Shaping a minibinder around an acylphosphatase loop

A phenylalanine sits at the heart of this site on an acylphosphatase from Actinomycetota, where a glycine-containing loop runs into a helix, with arginines on either side. The binder is an 87-residue miniprotein that meets the site with its second and fourth helices. Nothing here is measured: every structure and outcome comes from computational prediction.

The target sequence: MAVRRRVLVSGRVQGVFFREACRRRAEGEGVAGAIRNLPDGRVEASFEGDPDAVRRLVVWCRSGPPSATVEELEEIEEDPIGETGFRVL

The starting binder: SDRELERELRRLLREFARNPEPETGMRINGYMRILLERGVLDEFLLELVRRAVEEGAEKAEGNEAKRDSVEELRIYLREAARKVRAR

Predicted structure:
Amino acid sequence: MAVRRRVLVSGRVQGVFFREACRRRAEGEGVAGAIRNLPDGRVEASFEGDPDAVRRLVVWCRSGPPSATVEELEEIEEDPIGETGFRVL
Amino acid sequence: SDRELERELRRLLREFARNPEPETGMRINGYMRILLERGVLDEFLLELVRRAVEEGAEKAEGNEAKRDSVEELRIYLREAARKVRAR
């Protein structure tokens, strides 16, 4: 019943506390996964859990925190791996 | 007022220098964005921010969330400095 999604977020998305904002939301939804800043300036996240909760997080990533300007989001479907907890990497 | 915003930013910077919590970092980021938009963020304030961030970095040892907060502010500080100097 769990789903897993990976997102790659482009734009002004680093230096805006994207990762911490995402962690707080993921924890509040009970969604597992991880998020990190990539060397190329993008933010990469994985979300695993309830389909509706994961969808809400992916939609939120389209906007990000108030200081962010999201220009592009790539969404990749993956098979669940049984991840627990949400980590900022 | 601009003066009140600057005073609050300075209070948060002192707090961050002693304990770089993510929530404090997010608030600093927000105040800096507002001050930059209003044209009030200058080289003096940027130096205060930089100093507080580096002092906070010393206190973040062994704590990933605090180190991440320092990293995010370092990134923003570089962007903000570029914008201030371009004005």

Each step alters the working design, the best binder so far, and is compared with it.

Is p.Ser69Ile with p.Glu79Ser likely to strengthen binding? On the binder's fourth helix, Ser69 grazes the target's Phe17, while Glu79 forms a salt bridge with the target's Arg12. No, it probably weakens it greatly, and no reliable bound arrangement emerges. A branched isoleucine may crowd Phe17, or serine may offer Arg12 too little; this step cannot separate the two. The starting binder stays.

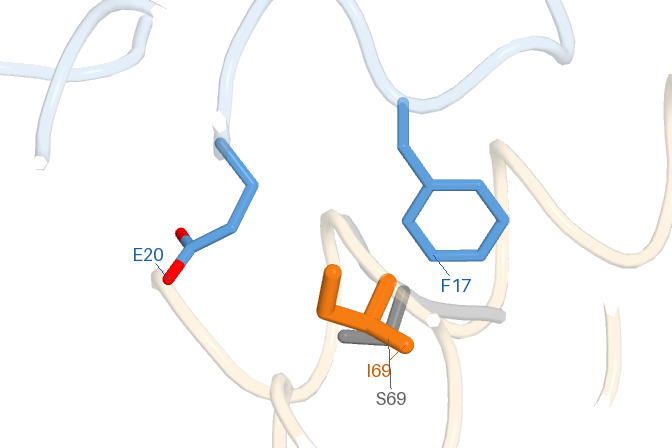
The p.Ser69Ile change near the target's Phe17 and Glu20, with the old side chain gray, the new one orange and target residues blue. In every panel, a dashed line is a polar contact in that particular model; the text follows the consensus of the predictions, so the two can differ.

Is predicted binding gained or reduced with p.Leu73Tyr? The binder's Leu73, also on the fourth helix, rests against the target's Phe17. Reduced, and sharply: the variant cannot be placed on the target with confidence and is dropped. As a lone change it is informative, suggesting that the space beside Phe17 suits leucine better than a long, rigid ring with a polar tip.

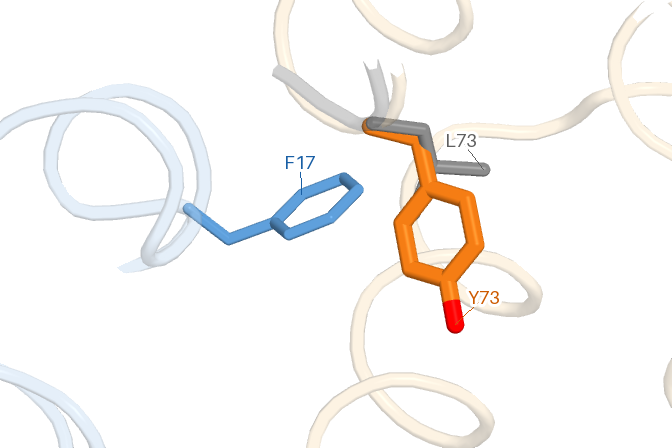
The p.Leu73Tyr change beside the target's Phe17.

Judge the variant with p.Glu64Phe and p.Leu73Ala: does modelled binding drop? The binder's Glu64 only brushes the target's Val88, and Leu73 lies against Phe17. Yes, it drops steeply, leaving no dependable complex, so neither change is kept. Alanine probably leaves a gap against the target's ring, although the new phenylalanine could share the blame.

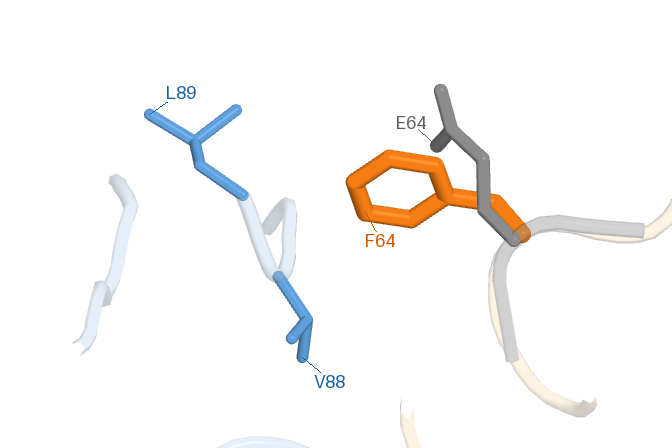
The p.Glu64Phe change near the target's Val88 and Leu89.

Do p.Gly25Ala, p.Glu72Asp and p.Leu73Phe make a weaker or stronger partner? Gly25, on the binder's second helix, skims the target's Phe17, which Leu73 and Glu72 both press against. Glu72 also hydrogen bonds to the target's Asn37 and the backbone of Gly15 and Phe17, and pairs with Arg19. Much weaker, the prediction suggests, with no settled binding position, and the set is discarded. Aspartate keeps the charge but may fall short of those partners, while the other changes add bulk around Phe17.

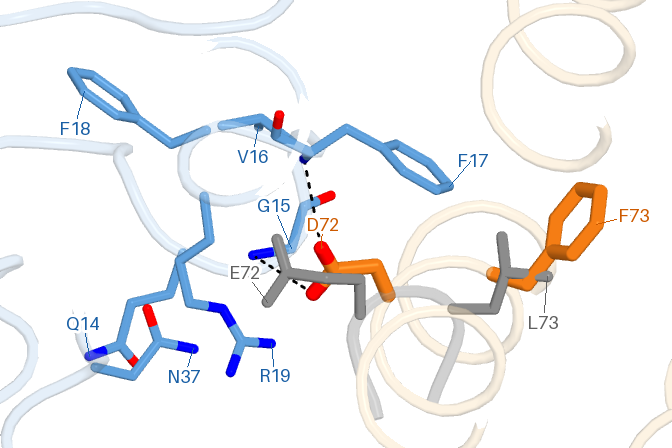
The p.Glu72Asp and p.Leu73Phe changes with the target's Gln14 to Arg19 and Asn37.

Is p.Leu5Glu with p.Asn29Gln an upgrade? Leu5, in the binder's first helix, has no lasting target contact. Asn29, in the second, touches the target's Phe17 and hydrogen bonds to Ser67 and the Gly15 backbone. No, it is a large predicted downgrade with no trustworthy complex, and is not kept. Glutamine's extra carbon may misplace the amide, or a charge replacing Leu5 may unsettle the binder's own fold.

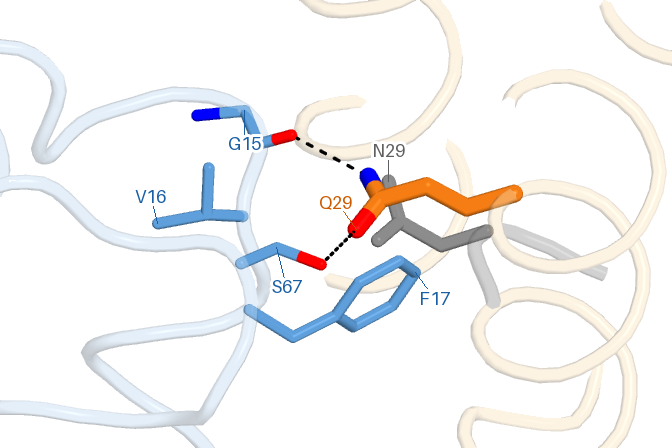
The p.Asn29Gln change with the target's Gly15, Val16, Phe17 and Ser67.

What happens to expected affinity when p.Asn29Trp and p.Glu72Val are introduced? Both original binder residues hydrogen bond to the backbone of the target's loop, and Glu72 also engages Arg19 and Asn37. It falls a long way; no convincing complex forms, and the working design stands. Valine's side chain cannot hydrogen bond and tryptophan is far larger than asparagine, so the pair plausibly undoes the polar grip of both helices.

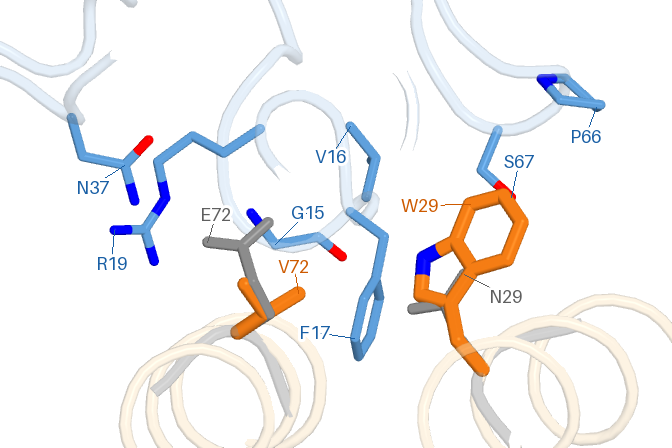
The p.Glu72Val and p.Asn29Trp changes laid onto the earlier design's pose, with the target's Gly15, Phe17, Arg19, Asn37 and Ser67.

Is p.Glu72Tyr with p.Leu73Ala likely to strengthen binding? These binder neighbours both touch the target's Phe17, with Glu72 also holding the loop backbone, Arg19 and Asn37. No, it probably weakens it severely, and the variant, lacking a credible placement, is set aside. Tyrosine's hydroxyl is presumably a poor substitute for a charged carboxylate, and alanine removes nonpolar surface at the same time.

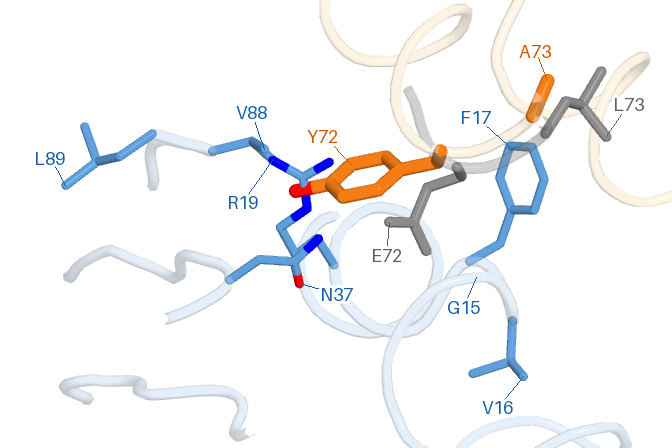
The p.Glu72Tyr and p.Leu73Ala changes laid onto the earlier design's pose, with the target's Gly15, Phe17, Arg19 and Asn37.

Is predicted binding gained or reduced with p.Arg10Glu and p.Glu71Ser? Neither Arg10, in the binder's first helix, nor Glu71, in its fourth, contacts the target consistently. Neither; it is essentially unchanged, so the starting binder stays. The replacements also remain clear of the target, which likely explains the tolerance. Elsewhere, the binder's Met26 picks up the target's Ala21, while its Tyr76 slips off Gly15.

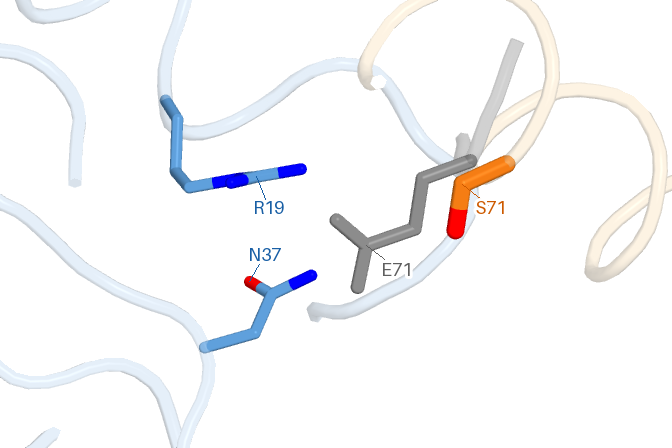
The p.Glu71Ser change near the target's Arg19 and Asn37.

Judge the p.Glu79Thr variant: does modelled binding drop? The binder's Glu79 lies against the target's Arg12 and forms a salt bridge with it. No, it climbs, and this becomes the working design. Thr79 still touches Arg12, so the charge pair appears dispensable. The binder's Met26 and Arg33 gain contact with the target's Ala21 and Pro66, respectively. However, Asn29 loses its hydrogen bond to Gly15, Arg33 loses its bond to Ser67, and Tyr76 leaves Gly15. These contacts don't clearly explain the gain.

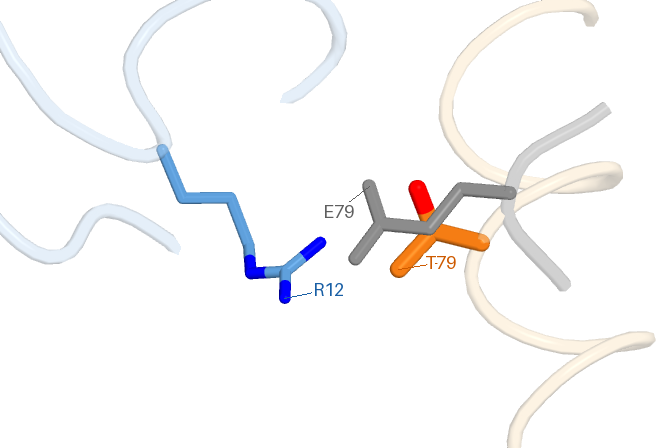
The p.Glu79Thr change beside the target's Arg12.

Do p.Pro22Ile, p.Ser69Ala and p.Tyr76Phe make a weaker or stronger partner? Pro22, on the binder's second helix, rests on the target's Glu20. Ser69 just reaches Phe17, and Tyr76 now only skirts Gly15 and Ser67. Stronger, the prediction suggests, and all three are carried forward. Ile22 touches both Glu20 and Phe17, Ala69 settles against Phe17, and Phe76 remains marginal. The hydrogen bonds lost by Asn29 and Arg33 return, and the binder's Glu71 pairs with Arg19. Closer nonpolar cover of Phe17 is a plausible reason, though no single change can be credited.

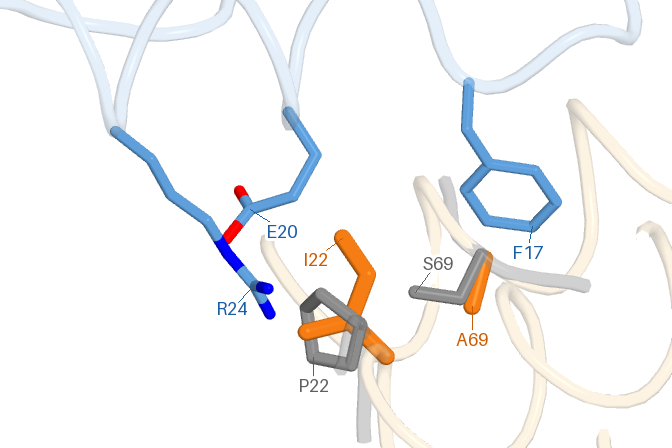
The p.Pro22Ile and p.Ser69Ala changes with the target's Phe17, Glu20 and Arg24.

Is p.Thr79Tyr with p.Lys83Ile an upgrade? In the working design, Thr79 no longer touches the target steadily, and Lys83, a turn further along, holds a positive charge near the target's positive Arg12. Yes, a predicted upgrade, and both changes are kept. Tyr79 lies against Arg12, Ile83 makes no regular contact, and Glu71's salt bridge to Arg19 lapses. Aromatic rings pair well with arginine, and removing lysine should ease repulsion; either or both may be responsible.

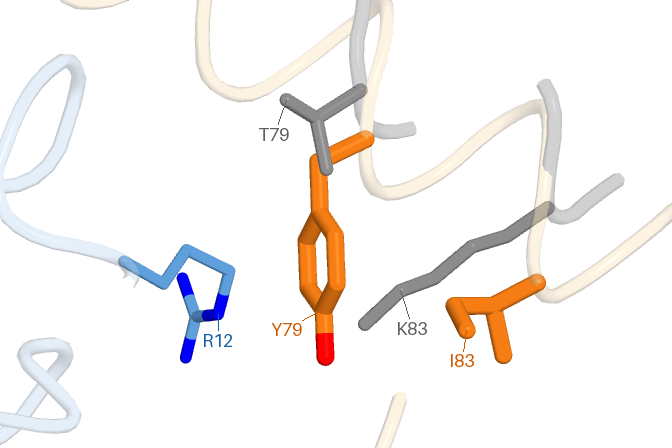
The p.Thr79Tyr and p.Lys83Ile changes near the target's Arg12.

What happens to expected affinity when p.Ile22Trp and p.Glu72Met are introduced? The binder's Ile22 covers the target's Phe17 and Glu20. Glu72 now hydrogen bonds to the backbone of Gly15, Val16 and Phe17, besides engaging Arg19 and Asn37. It falls heavily, with no reliable complex, so the working design stays. Methionine has glutamate's reach but lacks the charged oxygens that suit backbone NH groups, and tryptophan may be too large.

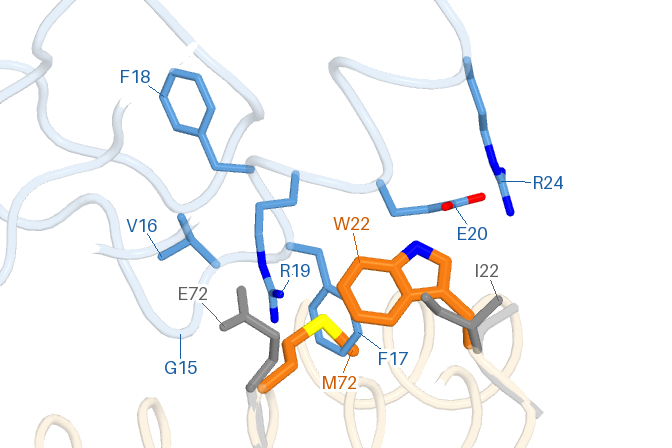
The p.Glu72Met and p.Ile22Trp changes laid onto the earlier design's pose, with the target's Gly15 to Glu20 and Arg24.

Are p.Met26Arg, p.Ala69Ser and p.Ile75Ser likely to strengthen binding? Met26, on the binder's second helix, spans the target's Phe17, Glu20 and Arg24. Ala69 now only grazes Phe17, and Ile75 leans on Gln14 and Gly15. No, they probably weaken it greatly; the binder's placement becomes uncertain and none is kept. Earlier designs accommodate Ser69, so suspicion falls more on putting a charge beside Phe17 and Arg24, or on losing Ile75's packing.

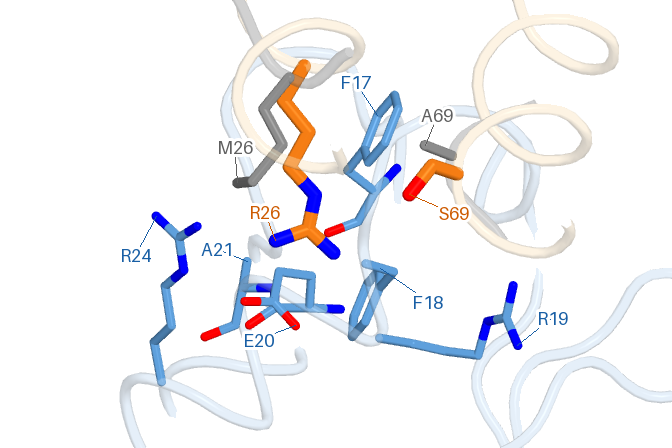
The p.Met26Arg and p.Ala69Ser changes laid onto the earlier design's pose, with the target's Phe17 to Ala21 and Arg24.

Is predicted binding gained or reduced with p.Gly25Leu and p.Met26Trp? The binder's Gly25 sits at the edge of the target's Phe17, while Met26 lies across Phe17, Glu20 and Arg24. Reduced by a wide margin, with no well-defined complex, and the pair is dropped. Both replacements are hydrophobic but larger, so they may overfill the space around the ring.

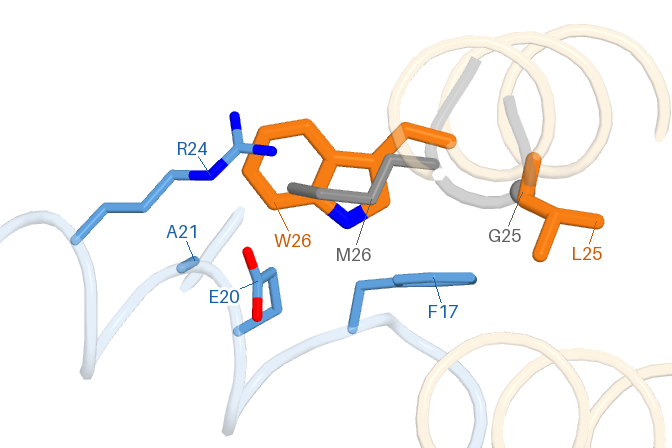
The p.Met26Trp and p.Gly25Leu changes with the target's Phe17, Glu20, Ala21 and Arg24.

Judge the variant with p.Met26Ile, p.Asp68Glu and p.Glu72Met: does modelled binding drop? The binder's Met26 covers the target's Phe17, Glu20 and Arg24, Asp68 forms a salt bridge with Arg19, and Glu72 holds the loop backbone, Arg19 and Asn37. Yes, it drops steeply, no dependable arrangement appears, and the working design stands. Losing Glu72's carboxylate is the likeliest cause, though the branched isoleucine and longer glutamate may contribute.

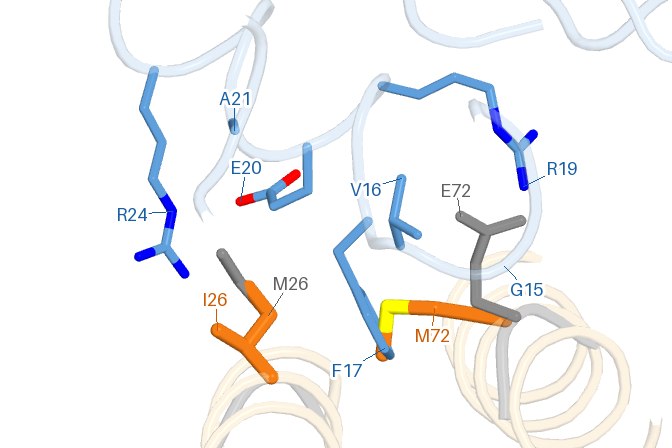
The p.Glu72Met and p.Met26Ile changes laid onto the earlier design's pose, with the target's Gly15, Phe17, Arg19, Glu20 and Arg24.

Is the p.Asp68Leu variant a weaker or stronger partner? Asp68, on the binder's fourth helix, touches the target's Arg19 and pairs with its charge. Apparently neither, by prediction, so it is not adopted. Leu68 rests on Arg19 and Val88, and the binder's Glu71 takes up a salt bridge with Arg19, perhaps compensating. Ala69 closes on Phe17 and Tyr79 hydrogen bonds to Arg12, while Ile22 leaves Phe17, Met26 leaves Arg24 and Glu72 loses its bond to the Phe17 backbone.

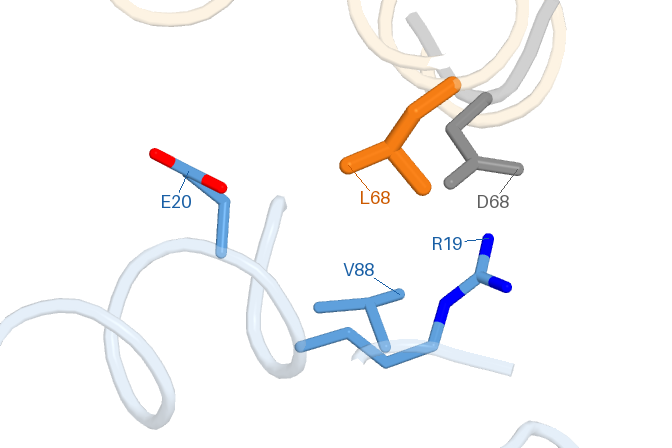
The p.Asp68Leu change with the target's Arg19, Glu20 and Val88.

The best design overall carries p.Pro22Ile, p.Ser69Ala, p.Tyr76Phe, p.Glu79Tyr and p.Lys83Ile. It has a confidently modelled interface and is predicted to bind far better than the start.

The final binder: SDRELERELRRLLREFARNPEIETGMRINGYMRILLERGVLDEFLLELVRRAVEEGAEKAEGNEAKRDAVEELRIFLRYAARIVRAR

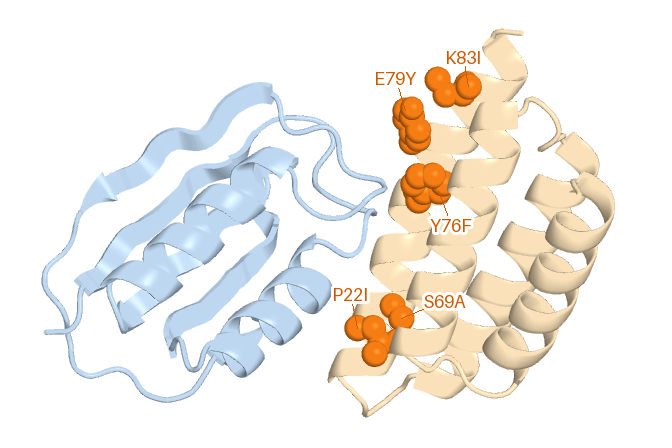
The whole final complex, target pale blue and binder pale orange, with side chains that differ from the start as orange spheres.

The predictions favor a snug nonpolar surround for the target's Phe17: the binder's Ile22, Met26 and Leu73, with little Gly25 and Ala69 at the margins. They favor Glu72 facing the target's loop backbone, Arg19 and Asn37, and Asn29 bridging Gly15 and Ser67. The binder's Ile75 rests on Gln14 and Gly15, its Arg33 on Pro66 and Ser67, and its Glu23 pairs with Arg24. Near the target's Arg12, they favor Tyr79 together with an uncharged residue at 83, while position 68 accepts either aspartate or leucine against Arg19.

What they disfavor is large rings crowding Phe17, shown most directly by tyrosine at 73. Every variant replacing Met26, Asn29 or Glu72 also fares much worse in the predictions, although always alongside other changes, so those residues are best left alone.